User: The target is the large ribosomal subunit protein uL22c from Glaucocystis: MIKKPVVKDNVVEVKATLRYLRTSPYKVQRILDQIRGRSYAEALMILMMLPYRASRLVLKLLLSAIANAKNRLNLNDPTQLIVNKTYVDQAPDFKRFRARARGRGYPIQKPSCHITIILECTK

The starting nanobody is: QVQLQESGGGLVQAGGSLRLTCALSERNSNIELMGWFRQPPGKEREFVASLIGSVDVIHYTDSVKGRFTISRDNAENTLYLQMNSLKTEDTAVYYCAAAGFDEDEDDDLELYWGQGTQVTVSS

Folding the sequences together gives this model.
């Protein structure tokens, strides 16, 4: 059996969250899966190259997380930031009215979510 | 709507310098992230440099660090890439990219790409 040694605890985490995003948790989860475990620079590159609207929302969140990391940790060089954890939570659906036949709208419910990115930096 | 126009590419001898310019068409755009990418012959597009304006975070890929400088002029809505000590492996089509908020819609981050400018470094 492999014994797990002492877990390294020099890691500092910085988090950012966007709440009540008007998109489905499923779409966001697929984007987050592509950036988990990557450096912030790799994550930026991936998100900028993907054509999806949901990738733009994740990019916005990543930029917020980098800003939080720089401000809280006073980093001179953020190149060591890694996208450590990502998760999405369902949020209550929001109601929208869509115009349909004969000028009447009807209510629809659109999915929404909260998304979180946690960056880590090794001191 | 933001449009990006690269210029300043061309043919240069190894060891020389070149300055790329990226003009953004809209002066009221809230551009938060800007960057340069390149596509070498026969290779995929790769990251060169990025600038996160809100916190002045700059990142360079390792192969250009110390030789290239990204900067911007907010008054002119212009992004620059100063390329010094050019090498033949810097030969590529260089693309400007920017991400900013659409003022009207959900504060979504919009991503814009230029069409590219050719840089050729001869030995």
């Amino acid at each position: 059996m492999i014994k797990k040694p002492v877990v390294k605890d020099n890691v500092v985490e910085v988090k950012a969250t966007l709440r009540y995003l008007r998109t489905s948790p499923y779409k966001v989860q697929r984007i987050l899966d592509q950036i988990r475990g990557r450096s912030y620079a790799e994550a930026l590159m991936i998100l900028m190259m993907l054509p999806y609207r949901a990738s733009r929302l994740v990019l916005k969140l990543l930029l917020s997380a980098i800003a939080n990391a720089k401000n809280r940790l006073n980093l001179n060089d953020p190149t060591q930031l890694i996208v450590n954890k990502t998760y999405v939570d369902q949020a209550p659906d929001f109601k929208r009215f869509r115009a349909r036949a004969r000028g009447r709208g009807y209510p629809i419910q659109k999915p929404s979510c909260h998304i979180t990115i946690i960056l880590e930096c090794t001191k | 709507q933001v449009q990006l126009q690269e210029s300043g590419g061309g043919l240069v001898q190894a060891g020389g310098s070149l300055r790329l310019t990226c003009a953004l068409s809209e002066r009221n755009s809230n551009i938060e992230l800007m960057g340069w990418f390149r596509q070498p012959p026969g290779k995929e597009r790769e990251f060169v440099a990025s600038l996160i304006g809100s916190v002045d975070v700059i990142h360079y890929t390792d192969s250009v660090k110390g030789r290239f400088t990204i900067s911007r002029d907010n008054a002119e809505n212009t992004l620059y890439l100063q390329m010094n000590s050019l090498k033949t492996e810097d030969t590529a089509v260089y693309y400007c990219a920017a991400a900013g908020f659409d003022e009207d819609e959900d504060d979504d981050l919009e991503l814009y790409w230029g069409q590219g400018t050719q840089v050729t470094v001869s030995s």

Where is the site?

Reply: Mainly on the target's helices, from Tyr40 to Pro78, with strand residues Leu18 and Leu21 alongside. Numbering is sequential along each chain, not by an antibody scheme. All structures and outcomes here are computed, so real binding may differ.

User: What do Ile52Ala, Asp106Ala and Leu111Trp do to the nanobody?

Reply: They are predicted to impair binding severely. Originally, Ile52 in CDR2 rests on target Leu63 and Ile66. In CDR3, Asp106 pairs with target Arg53, and Leu111 meets target Met48 and Arg56. The mutant has no reliable pose, so lost packing and crowding are only possible explanations.

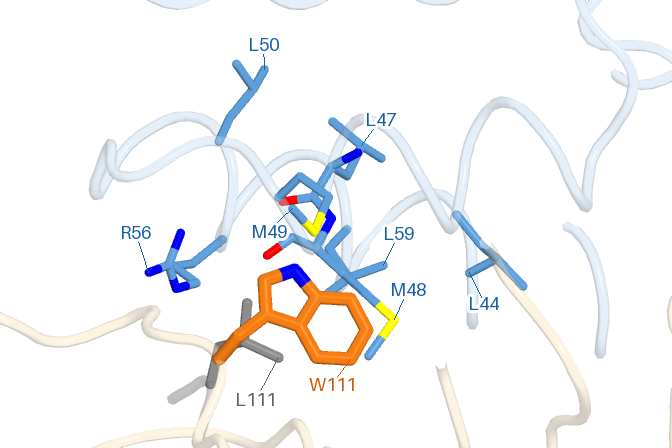
Leu111Trp overlaid on the earlier pose near target Met48 and Arg56, with the old side chain gray, the new one orange and target residues blue. Dashes in these pictures mark polar contacts in a single prediction; the discussion ignores those that don't recur across predictions.

User: And Leu111Trp with Asp107Trp?

Reply: This is also expected to be a far weaker binder. Asp107 in CDR3 hydrogen-bonds through its backbone to target Lys60, but the mutant cannot be placed confidently. The recurring Trp111 is a suspect, though it never appears alone.

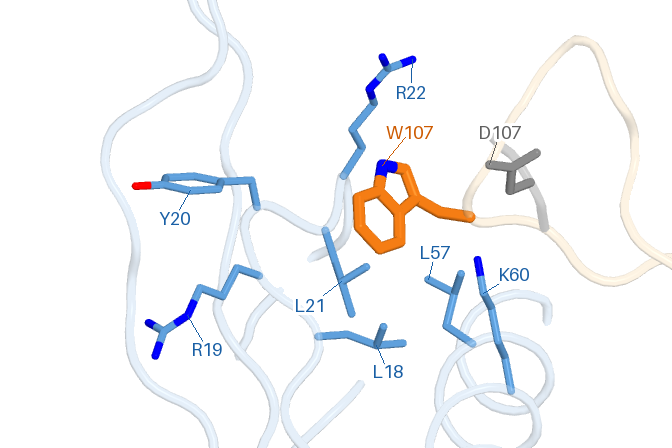
Asp107Trp near target Leu18, Leu21 and Lys60.

User: What about Ser50Ala and Val57Ile in CDR2?

Reply: Predicted affinity is essentially unchanged. Ser50 only grazes target Leu44, and alanine makes no lasting contact. Ile57 keeps valine's contact with target Pro78 but loses Lys70. The starting design remains the incumbent, the best so far.

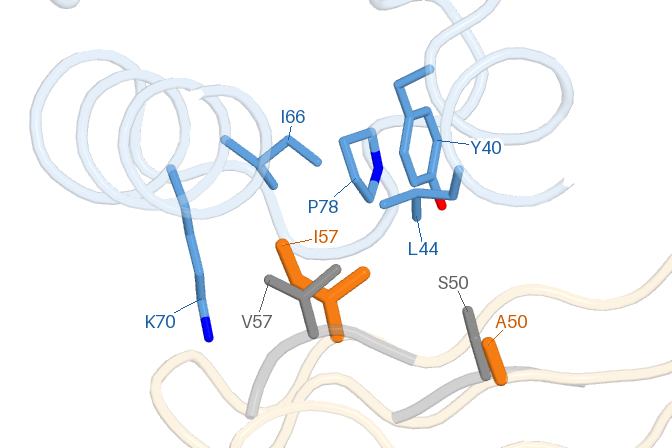
Val57Ile and Ser50Ala near target Leu44, Lys70 and Pro78.

User: Leu33Ala with Asp106Gly?

Reply: The mutant is predicted to bind far worse, with no dependable pose. Leu33 in CDR1 sits against target Met48, Leu59 and Leu63. Alanine may leave that hydrophobic patch unfilled, while glycine removes the salt bridge to target Arg53 and could loosen CDR3.

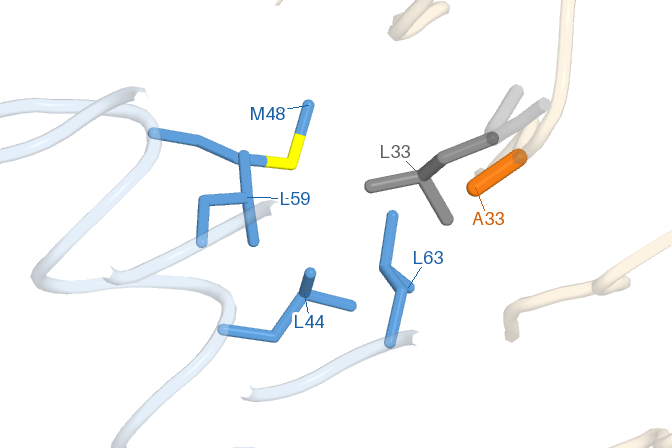
Leu33Ala near target Met48, Leu59 and Leu63.

User: How do Phe101Asp, Asp106Pro and Asp108Glu fare in CDR3?

Reply: They are predicted to improve binding, making a new incumbent. Phe101 lay against target Lys60; aspartate forms a salt bridge with it, as does binder Glu32. Glu108 keeps the bridge to target Arg53 and also reaches Arg56 and Leu57. Pro106 gives up its own bridge, and Asp107 trades its hydrogen bond for contact with target Leu21. Charge pairing at Lys60 plausibly helps, but no mutation is isolated.

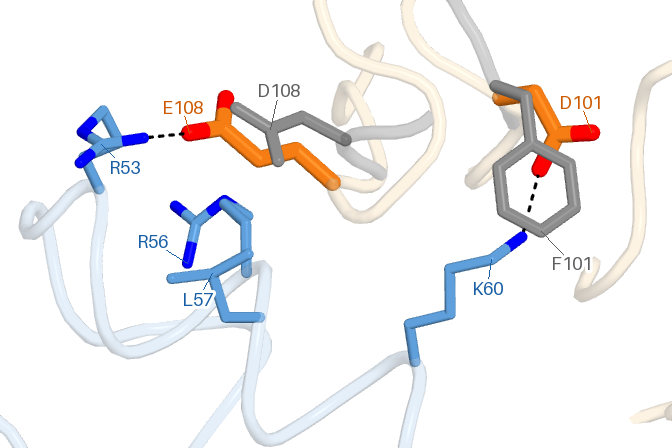
Asp108Glu and Phe101Asp near target Arg53, Arg56 and Lys60.

User: On that background, Ser50Asp and Leu109Met?

Reply: Predicted binding holds level, so the incumbent stays. Asp50 still only brushes target Leu44. In CDR3, Met109 keeps leucine's contacts with target Leu59 and Lys60, adding Leu63 and a backbone hydrogen bond to Arg56. Losses elsewhere, including binder Glu32's salt bridge, may offset this.

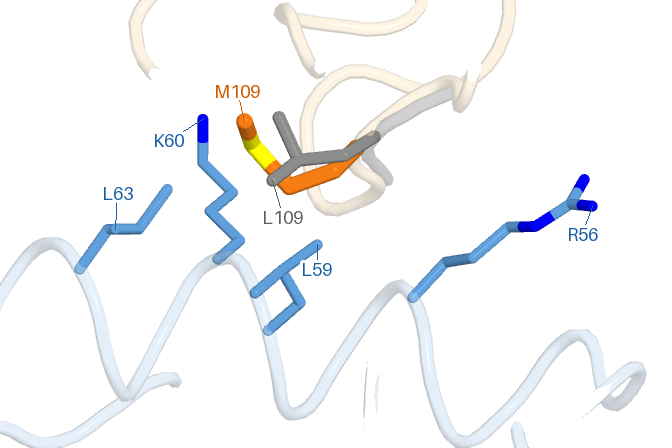
Leu109Met near target Arg56, Leu59, Lys60 and Leu63.

User: Val55Asp, Val57Tyr and Glu108Asp?

Reply: The mutant is expected to bind about equally well. In CDR2, Asp55 forms a salt bridge with target Lys70 but loses valine's backbone hydrogen bond to it and the contact with Ala67. Tyr57 adds a hydrogen bond to the target's Leu75 backbone, while the shorter Asp108 leaves target Arg56. Gains and losses seem to cancel.

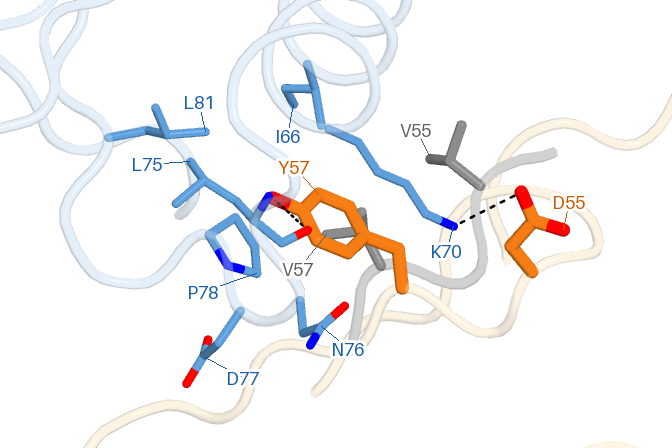
Val57Tyr and Val55Asp near target Lys70, Leu75 and Pro78.

User: Pro106Phe, Leu109Met and Leu111Tyr?

Reply: Predicted affinity decreases. Phe106 only skims the target, and Met109 adds target Arg56. Leu111 touched target Met48; tyrosine also reaches Leu47, Arg56 and Leu59 and hydrogen-bonds to the Leu47 backbone. These richer contacts do not explain the decline.

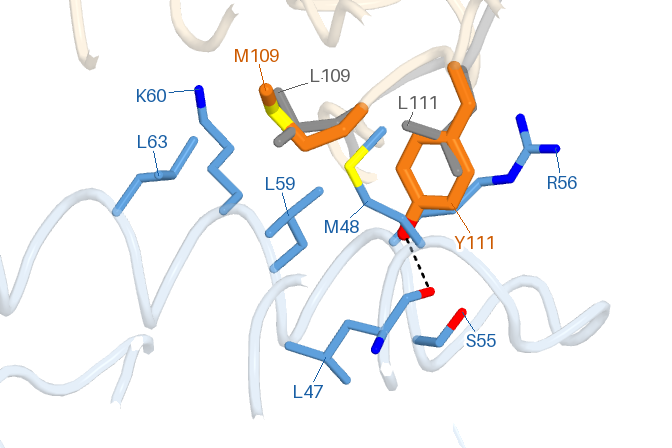
Leu111Tyr and Leu109Met near target Leu47, Met48 and Leu59.

User: His59Lys with Leu109Asn?

Reply: A much weaker binder is expected, and its pose is uncertain. His59 in CDR2 lies against target Tyr40, Ala41 and Thr79, and Leu109 against target Leu59 and Lys60. Polar asparagine may suit that greasy spot less than leucine or methionine, though losing the histidine ring could matter too.

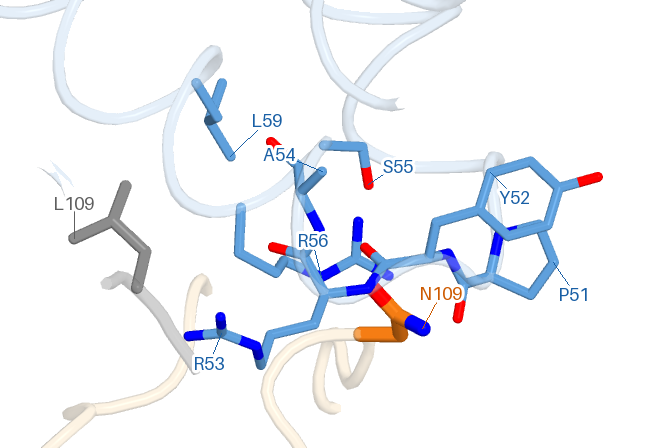
Leu109Asn overlaid on the earlier pose near target Arg56 and Leu59.

User: Pro106Asp and Glu108Leu?

Reply: Predicted affinity hardly moves. Proline grazed target Lys60, and Asp106 finds no steady partner. Leu108 still lies against target Arg53, Arg56 and Leu57 without the salt bridge, suggesting that this bridge is dispensable.

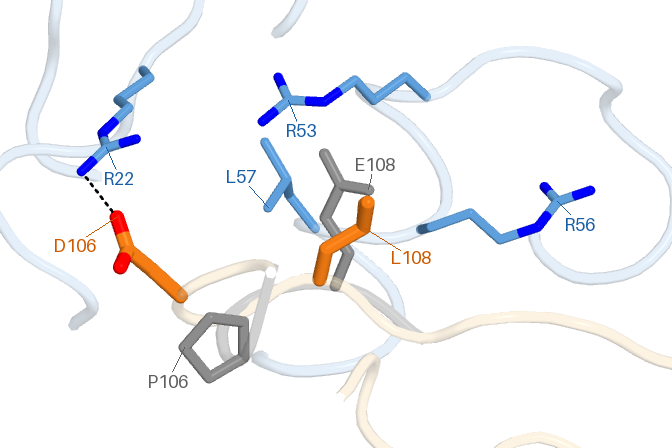
Glu108Leu and Pro106Asp near target Arg53, Arg56 and Leu57.

User: Val57Leu with Glu108Ala?

Reply: This mutant is predicted to bind better and becomes the incumbent. Binder Leu57 keeps target Lys70 and Pro78 but loses Ile66, and Ala108 retains only the target's Leu57. The Pro106 backbone now hydrogen-bonds to target Lys60, while binder Glu32 loses its bridge. CDR3 may settle more comfortably, but the contacts give no clear explanation.

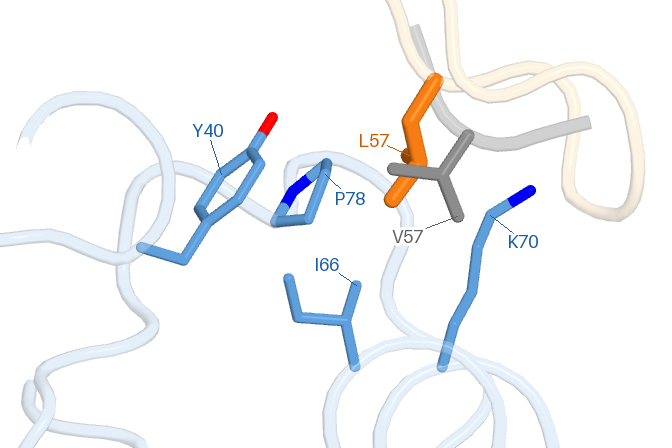
Val57Leu near target Ile66, Lys70 and Pro78.

User: Ile52His and Leu111Tyr?

Reply: Together they are predicted to impair binding. Ile52 covers target Leu44, Leu63 and Ile66, whereas the more polar histidine keeps only Leu63. Tyr111 gains hydrogen bonds to target Ser55 and the backbone of Leu47 and Leu50. Lost hydrophobic packing may outweigh them, or a large ring at 111 may itself be costly.

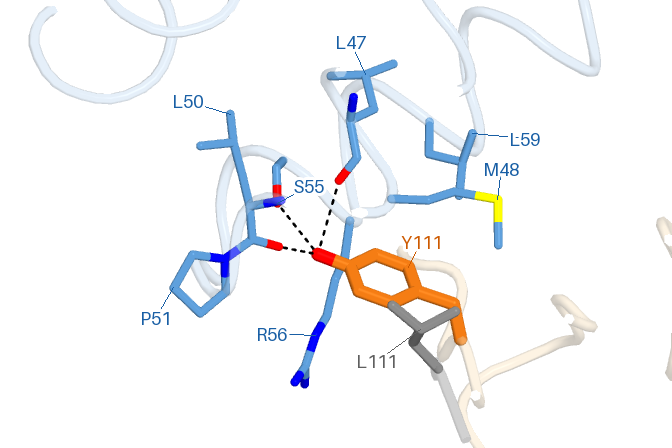
Leu111Tyr near target Leu47, Leu50 and Ser55.

User: Leu33Pro, Leu57Arg, Ile58Arg and Asp101Val?

Reply: Predicted affinity decreases sharply, and no trustworthy pose emerges. In the incumbent, Leu33 meets target Leu44 and Met48, Asp101 pairs with target Lys60, and Ile58 in CDR2 brushes target Tyr40. Proline could distort CDR1, valine cannot form the bridge, and Arg57 might be repelled by target Lys70. Their effects cannot be separated.

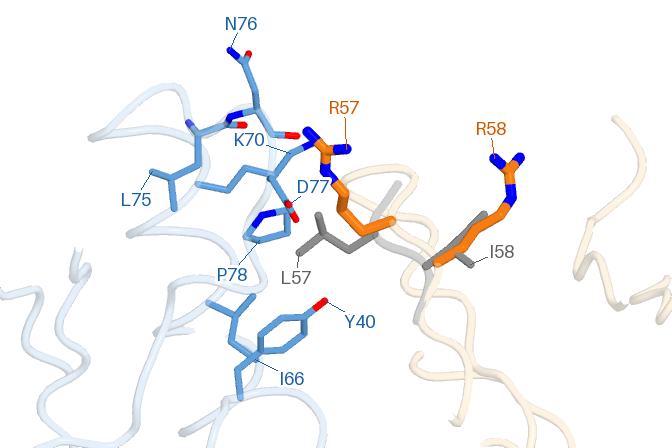
Leu57Arg and Ile58Arg overlaid on the earlier pose near target Tyr40, Lys70 and Pro78.

User: Glu32Gln, Gly53Val, Ile58Lys and Leu111Val?

Reply: This is expected to be a stronger binder, and it takes over as incumbent. Gln32 in CDR1 and Lys58 stay marginal, and Val53 in CDR2, like glycine, has no stable contact. Val111 keeps target Arg56 but leaves Met48, and binder Val55 loses its hydrogen bond to target Lys70. The contacts do not account for the gain, although a smaller residue at 111 fits the poor predictions with aromatics there.

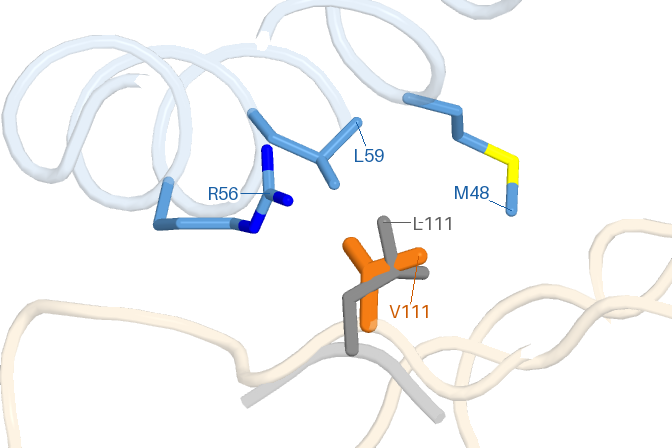
Leu111Val near target Met48, Arg56 and Leu59.

User: Val55Ile, Glu105Asp and Glu110Asp?

Reply: Predicted binding stays about the same. Ile55 meets target Ala67 and Lys70, as valine does. In CDR3, Asp105 exchanges contact with target Leu57 for a salt bridge to Arg53, and neither acid at 110 engages the target steadily.

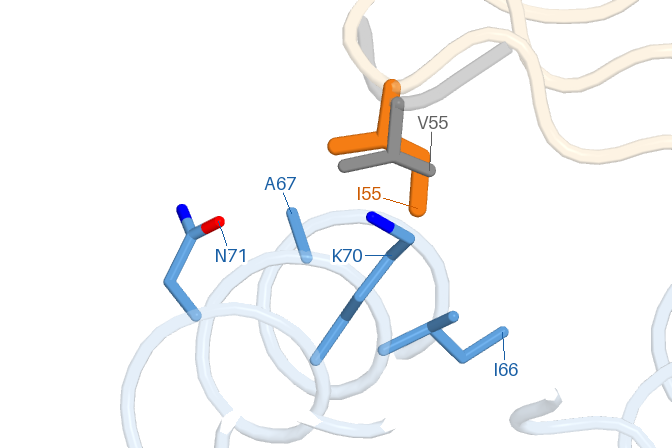
Val55Ile near target Ala67 and Lys70.

User: And just Val55Ile with Glu105Asp?

Reply: Again, predicted affinity matches the incumbent's. The same bridge forms, and in both mutants binder Asp107 loses target Leu18. The comparison suggests that Glu110Asp is neutral.

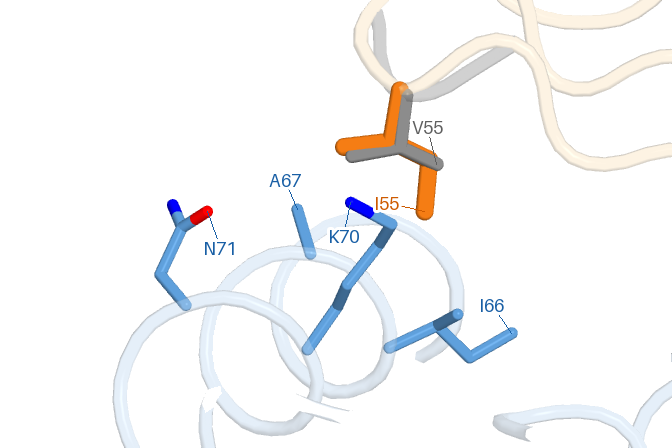
Val55Ile beside target Ile66, Ala67 and Lys70.

User: Ile31Val, Val55Ile and Asp107His?

Reply: No real change in binding is predicted, so the incumbent stands. Position 31 in CDR1 makes no steady contact either way, and Ile55 behaves as before. His107 rests on target Leu18 and Leu21 just as aspartate does, so charge seems unimportant there.

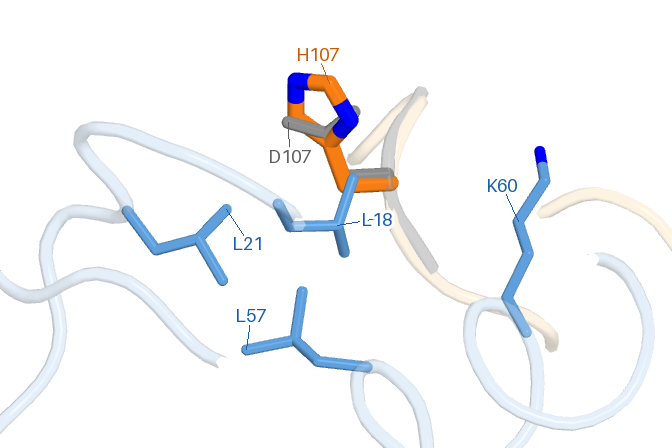
Asp107His near target Leu18 and Leu21.

User: Which design is best overall?

Reply: The incumbent, carrying Glu32Gln, Gly53Val, Val57Leu, Ile58Lys, Phe101Asp, Asp106Pro, Asp108Ala and Leu111Val. It has a confidently modelled interface and is predicted to bind far better than the start.

Its sequence is: QVQLQESGGGLVQAGGSLRLTCALSERNSNIQLMGWFRQPPGKEREFVASLIVSVDLKHYTDSVKGRFTISRDNAENTLYLQMNSLKTEDTAVYYCAAAGDDEDEPDALEVYWGQGTQVTVSS

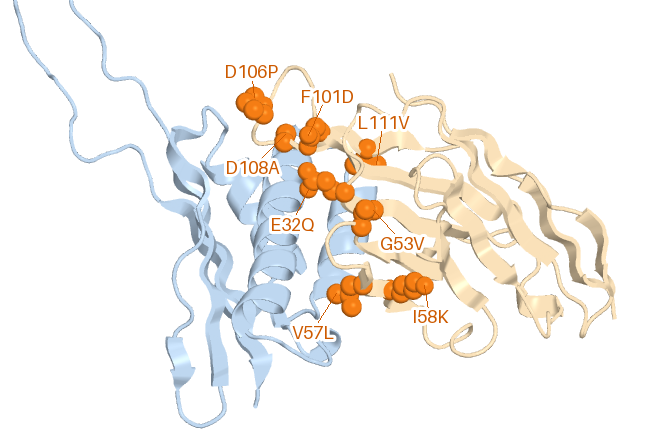
The final complex, with the target pale blue, the binder pale orange and side chains that differ from the start as orange spheres.

User: What does this target want from a binder?

Reply: The predictions favor hydrophobic cover for its helices. Binder Leu33 and Ile52 lie over target Leu44 and Leu63, framework Phe37, Phe47 and Trp113 cover target Met45, Met48 and Met49, and His59 meets target Ala41. Leucine or methionine suits binder position 109, valine or isoleucine suits 55, and leucine suits 57.

Around target Lys60, they favor an aspartate at 101 and a backbone hydrogen bond from Pro106, with small side chains at 108 and 111. Salt bridges to target Arg53 appear optional.

They argue against aromatics at 111, alanine or proline at 33, a small or polar residue at 52, and asparagine at 109. These mutations all came with others, so each warning is an inference. Extra contacts alone do not ensure better predicted binding.